# Minibinder substitutions at a flavoredoxin surface

Target, flavoredoxin from Atribacterota: MSLNQDFWKKALTESYAAIEKLTGVFLVTQGKERKPNIMTIGWMQGGIIWGRPIISVLVRPSRFSYIHIEENPFFTVCVPTENMKKEINWCGSASGATVDKFKSTAFTPIYNENFSVPVIKECPIYFECRIVQKTKVIETNFIPEIIHEYYSSGDFHSVYYGEIVRVKI

Starting minibinder, 67 residues: MMTIEELQERLKTVDKLSYDEAVSLNKAAWRIGFERGLTIKEPDGDILIDIVSRLADRRIELAGPQF

Folding the sequences together gives this model.
């Protein structure tokens, strides 16, 4: 078995705890010939789909990370520690198109073996994911309340399904 | 362009900011960081990150996270 079933499930539980306490986790992406970027996310799902452990993440086309994840079908999810609230808020508020998130936070990128997107050294819990499917949410498939709350200006998310190929906890 | 001092003054009443004001001040804050090349390691960079953090908390209080 390539992943211990208890490790990736426990790491997901820690991710949801971080989302509850700190409002997010870090999504790390790196497009072709680009510096890596960090974006805060709080909308992710984890489970078993297609017989694989999958994390799904939502990325709006307006985000700089959208370009990265479209160019390179890998991502990492890095779970913040309790002292990283400022970094979570920063990475969710500043655009990576103008601000280098690794430099501005002083986070250290670490490239693990055979993986083209770094993890954050300072995050003890992380997932390395290979995208196996992507889709886009469809406006007419939502109940109206969701449109009013999250999509009044459009900018509908793409949904990326990443198979968890490595986890650290 | 707003100064860090002007931002700090506005943040004294962060609890009275509207959502749109919090968005506008957030953009002003990270623009200063970009223009000056600041990181969390410099005192002014740490101040700007704290300002952005407090403005993010205000937006979340008013409308929830908008990821």
């Amino acid at each position: 078995m390539s992943l211990n079933q208890d490790f990736w499930k426990k790491a997901l539980t820690e991710s949801y705890a971080a989302i509850e306490k700190l409002t997010g986790v870090f999504l790390v992406t790196q497009g072709k010939e680009r510096k890596p970027n960090i974006m805060t996310i709080g909308w992710m799902q984890g489970g078993i789909i297609w017989g694989r452990p999958i994390i799904s993440v939502l990325v709006r086309p307006s985000r700089f990370s959208y370009i990265h994840i479209e160019e390179n079908p890998f991502f990492t999810v890095c779970v913040p520690t309790e002292n990283m609230k400022k970094e979570i808020n920063w990475c969710g508020s500043a655009s990576g198109a103008t601000v280098d998130k690794f430099k501005s936070t002083a986070f250290t990128p670490i490239y693990n073996e055979n993986f083209s997107v770094p993890v954050i050294k300072e995050c003890p819990i992380y997932f390395e994911c290979r995208i196996v499917q992507k889709t886009k949410v469809i406006e007419t498939n939502f109940i109206p309340e969701i449109i009013h709350e999250y999509y009044s200006s459009g900018d509908f998310h793409s949904v990326y399904y990443g198979e968890i190929v490595r986890v650290k906890i | 362009m707003m100064t860090i001092e002007e931002l700090q003054e506005r943040l004294k009443t962060v609890d009275k900011l509207s959502y749109d004001e919090a968005v506008s001040l957030n953009k002003a804050a990270w623009r200063i960081g970009f223009e000056r090349g600041l990181t969390i390691k410099e005192p002014d960079g740490d101040i700007l990150i704290d300002i952005v953090s407090r403005l993010a908390d205000r937006r979340i209080e008013l409308a929830g996270p908008q990821f």

Binder helices 2 and 3 and their connecting loop face a target helix bearing K85, K86, N89, W90 and S93, along with the nearby stretch through target A106. The binder's C-terminal tail reaches target residues T40 to W43. All structures and binding effects here are computational predictions that only experiments could confirm.

## The tail and helix 3

Problem: What does F67L do at the tip of the tail?

Solution: Predicted binding is much weaker. F67 lies against target T40, I41, G42 and W43, whereas the mutant cannot be placed reliably. This patch probably needs a broad aromatic ring.

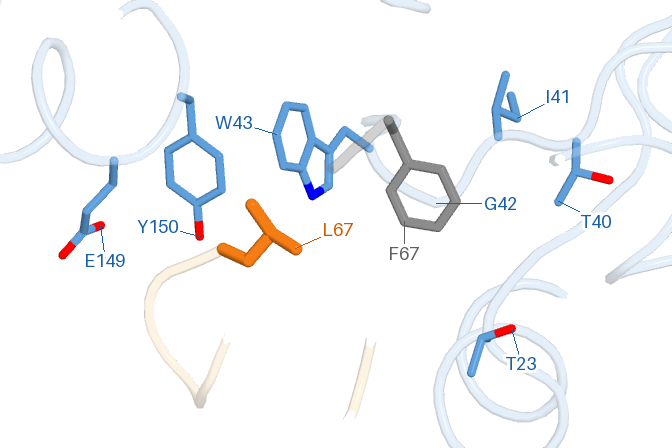
F67L overlaid on the parent pose near target T40 to W43, with the old side chain gray, the new one orange and target residues blue. Throughout, dashed lines are the polar contacts of just the one model drawn; the text counts only contacts that most of the models share.

Problem: How does D57N, in helix 3, fare?

Solution: The modelled interface deteriorates sharply. D57 forms a salt bridge with target K85 and a hydrogen bond with target N89. Asparagine is similar in size but uncharged, which may explain why the mutant's pose is uncertain.

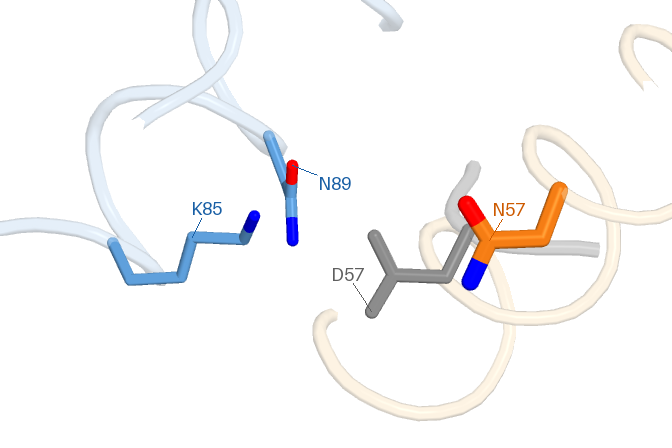
D57N beside target K85 and N89.

Problem: What follows from R59K in the same helix?

Solution: Computed binding goes down. R59 hydrogen-bonds to target S93, and no dependable pose emerges with lysine. Since the charge is preserved, arginine's reach or hydrogen-bonding geometry may matter.

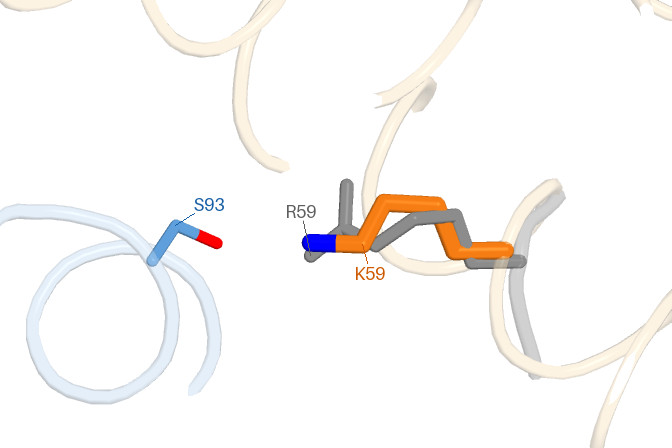
R59K beside target S93.

Problem: How does the tail respond to Q66K?

Solution: The substitution is predicted to destabilize the complex greatly. Q66 only grazes target R60, R63, E149 and Y150, and the mutant's placement is uncertain, so contacts explain little. Repulsion from those arginines is one possibility.

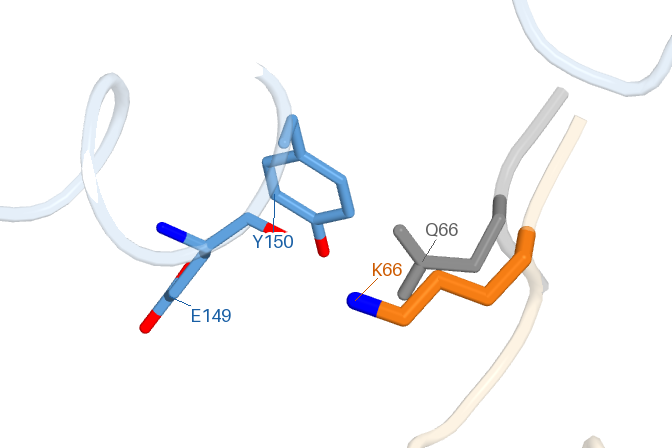
Q66K overlaid on the parent pose near target E149 and Y150.

Problem: What happens with S53L, midway along helix 3?

Solution: Computed binding falls steeply. S53 fits against target K86 and N89 and hydrogen-bonds to the latter. Leucine adds bulk and removes the hydroxyl, either of which could leave the mutant without a convincing pose.

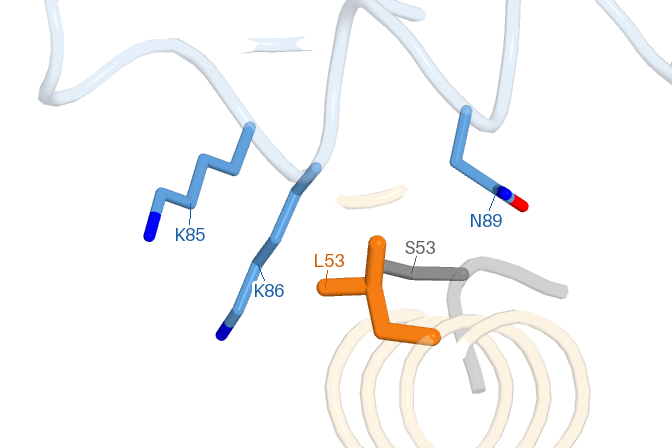
S53L near target K85, K86 and N89.

## The faces of helices 2 and 3

Problem: What is the effect of W30I in helix 2?

Solution: Predicted binding is much stronger, and this mutant becomes the parent sequence. W30 touches target W90, A94, S95 and T98 and hydrogen-bonds to the target S93 backbone, while I30 touches only W90 and A94. A compact hydrophobic residue may let the helices settle better despite the lost contacts.

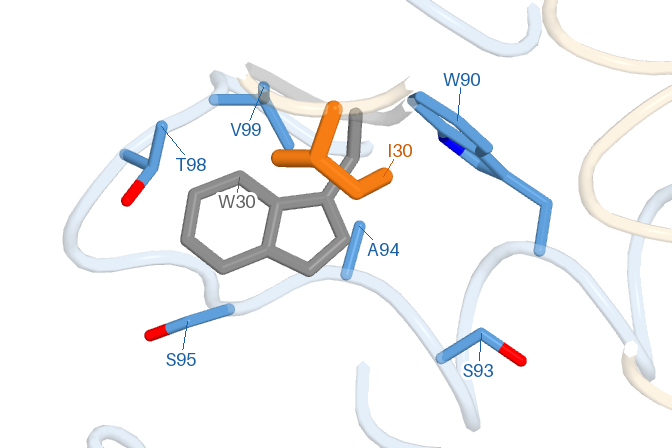
W30I among target W90, S93, A94, S95 and T98.

Problem: With I30 in place, how does S53A fare?

Solution: The modelled interface deteriorates. Alanine still touches target N89 but loses the hydrogen bonds and the packing against target K86. Binder D57 also loses its bond to N89, and binder I60 its contact with target T23, suggesting that the serine helps position helix 3.

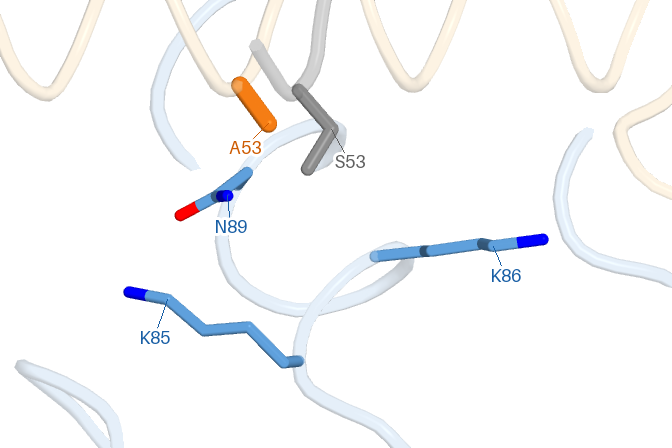
S53A near target K85, K86 and N89.

Problem: What does the neighbouring substitution V52M do?

Solution: Computed binding goes down sharply. V52 rests on target W90, while the mutant has no trustworthy pose. The longer methionine may not fit beside that ring.

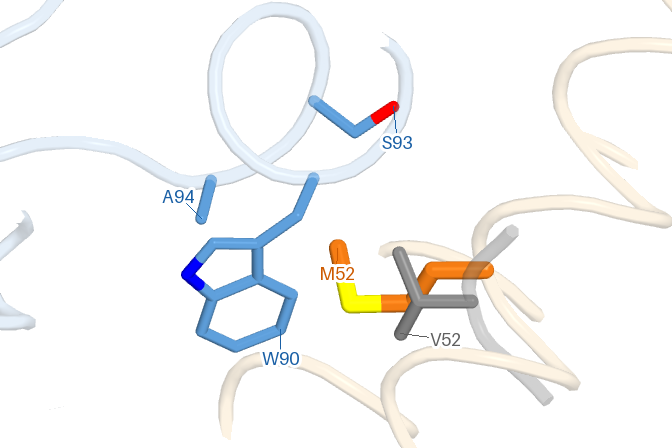
V52M near target W90, S93 and A94.

Problem: What comes of I60Q, late in helix 3?

Solution: Predicted binding is essentially unchanged, so the parent sequence keeps I60. Both residues touch target T23, and glutamine adds a hydrogen bond to target N89. Binder F67 meanwhile trades target I41 for I88 and N89. The new bond may only repay the cost of taking a polar group out of water.

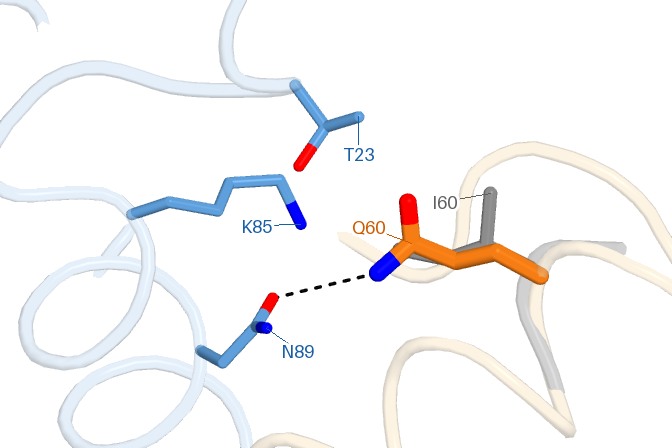
I60Q near target T23, K85 and N89.

## The end of helix 3 and the tail

Problem: How does P65S affect the tail?

Solution: The modelled interface deteriorates markedly. Proline brushes target T23, and serine just reaches target W43 and Y150. Elsewhere, binder N26 loses its hydrogen bond to target S93, and binder I60 leaves T23. Proline's rigidity probably matters more than its own contacts.

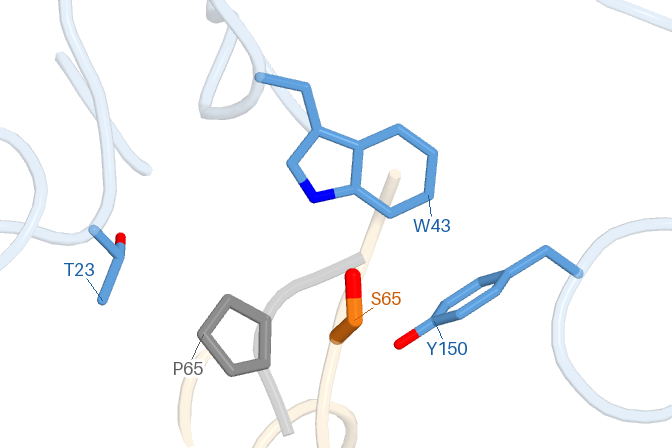
P65S near target T23, W43 and Y150.

Problem: What is the result of R59M in helix 3?

Solution: Predicted binding is weaker. Methionine cannot replace arginine's hydrogen bond to target S93 and finds no lasting contact. Binder N26 also loses its bond to S93, although binder I30 now touches that residue. Together with R59K, this suggests that the guanidinium group matters.

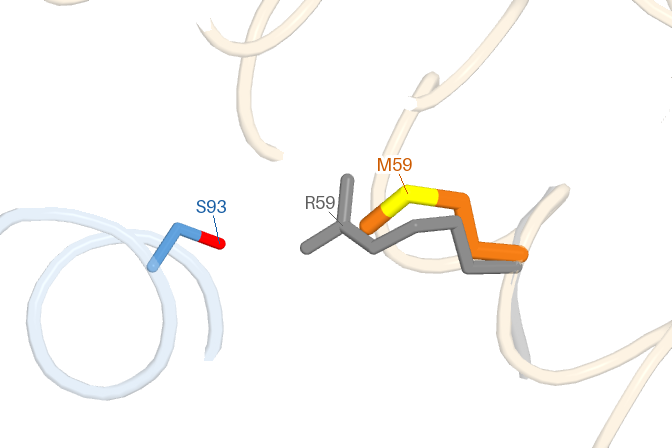
R59M beside target S93.

Problem: What happens with F67Y at the C terminus?

Solution: The modelled interface improves, and Y67 joins the parent sequence. Like phenylalanine in this background, tyrosine lies against target T40, I41 and G92. It adds contact with target G42 and hydrogen-bonds to target T23, while the tail backbone gains bonds to target R60 and R63. A ring with a polar tip appears to suit this partly polar patch.

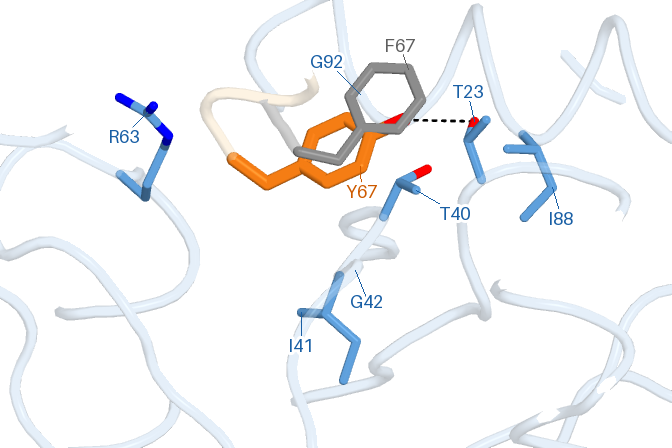
F67Y among target T23, T40, I41, G42, R63 and G92.

## Around target K86 and W90

Problem: How does G33V in helix 2 fare?

Solution: Computed binding goes up substantially, and V33 is carried forward. Glycine makes no persistent contact, whereas valine reaches target W90, plausibly filling a gap beside the ring. Binder I40 gains contact with target E87, and binder Y67 with target W43. The added packing seems to outweigh lost hydrogen bonds, including those from binder N26 to target S93 and binder Q66 to target R60.

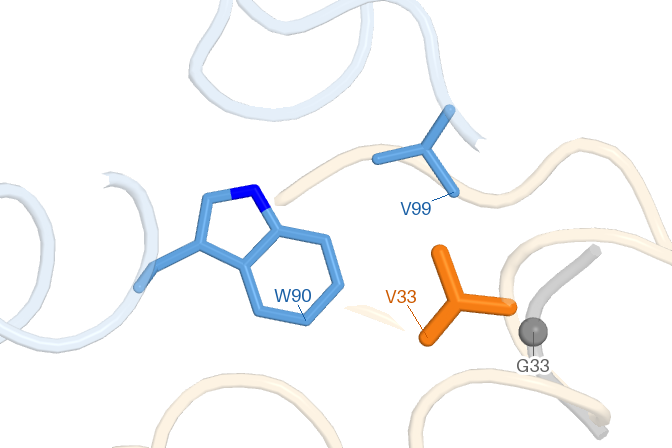
G33V near target W90 and V99.

Problem: What does I49K do in helix 3?

Solution: It is predicted to destabilize the complex. Lysine keeps isoleucine's contacts with target K86 and W90 and adds a salt bridge to target E87. However, the salt bridge to K86 shifts from binder D46 to D50, and binder T39 and I40 lose packing against target S104 and E87, respectively. The new charge pair may not repay the disturbance to that loop.

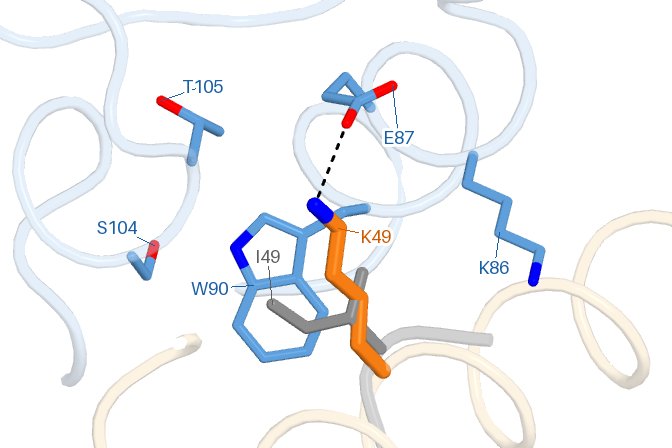
I49K among target K86, E87, W90, S104 and T105.

Problem: What follows from S53T, a turn further along?

Solution: Predicted binding is far weaker. Threonine keeps serine's packing against target K86 and N89 and the backbone hydrogen bond to N89, but its side chain bonds to the K86 backbone instead of N89. Binder N26 regains its bond to target S93. These modest shifts hardly explain so large a loss, though the extra methyl may crowd the site and redirect the hydroxyl.

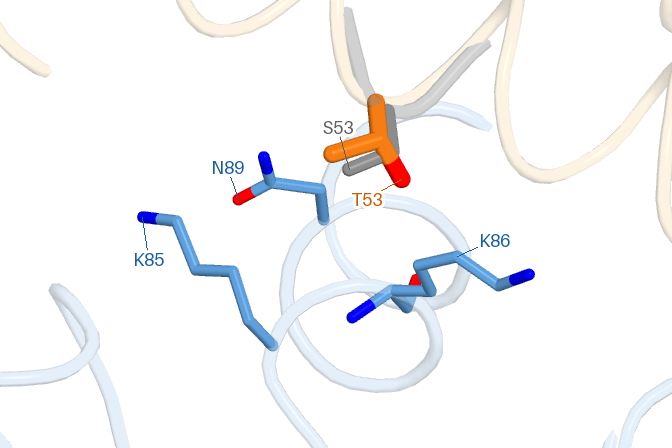
S53T near target K85, K86 and N89.

Problem: What is the effect of V52L in the same helix?

Solution: The modelled interface deteriorates greatly. Both side chains lie against target W90, so contacts alone give no reason. As with methionine, a residue longer than valine may push the surfaces apart.

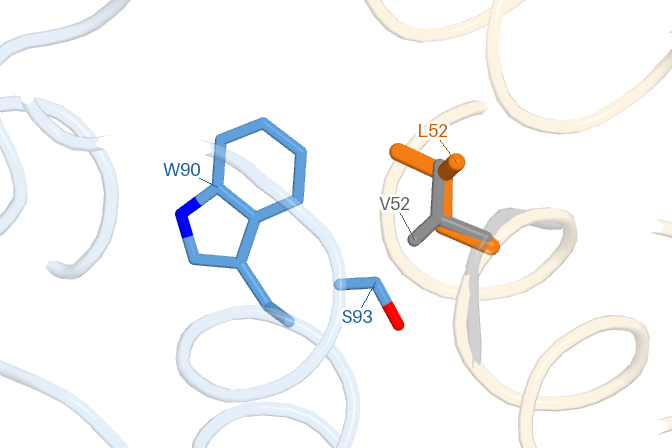
V52L near target W90 and S93.

## The whole interface

The best design, with far stronger predicted binding than the start and a confidently modelled interface, is W30I+G33V+F67Y: MMTIEELQERLKTVDKLSYDEAVSLNKAAIRIVFERGLTIKEPDGDILIDIVSRLADRRIELAGPQY

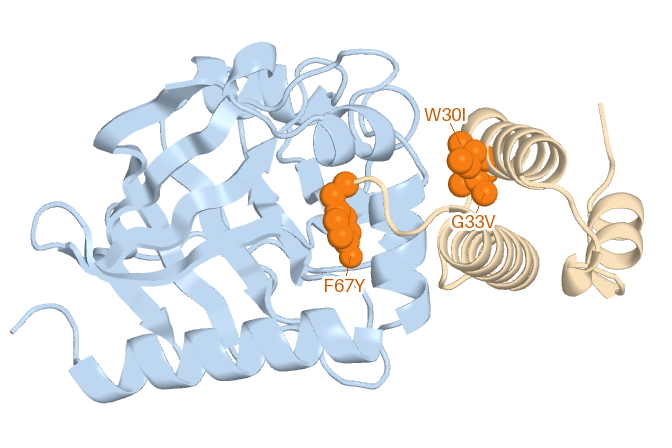
The final complex, with the target pale blue, the binder pale orange and the W30I+G33V+F67Y side chains as orange spheres.

The predictions favor a close-fitting hydrophobic cluster around target W90, built from binder I30, V33, I49 and V52. Size matters in both directions: valine outperforms glycine at 33, but tryptophan at 30 and longer side chains at 52 are costly. Beside this cluster, they favor specific polar pairings: binder S53 with target N89, binder D57 with target K85, and binder R59 with target S93.

In the binder's tail, they favor proline at 65 and an aromatic residue at 67, preferably tyrosine, against target I41 to W43. They argue against lysine at 49 or 66, and against even the conservative replacements tried at 53, 57 and 59.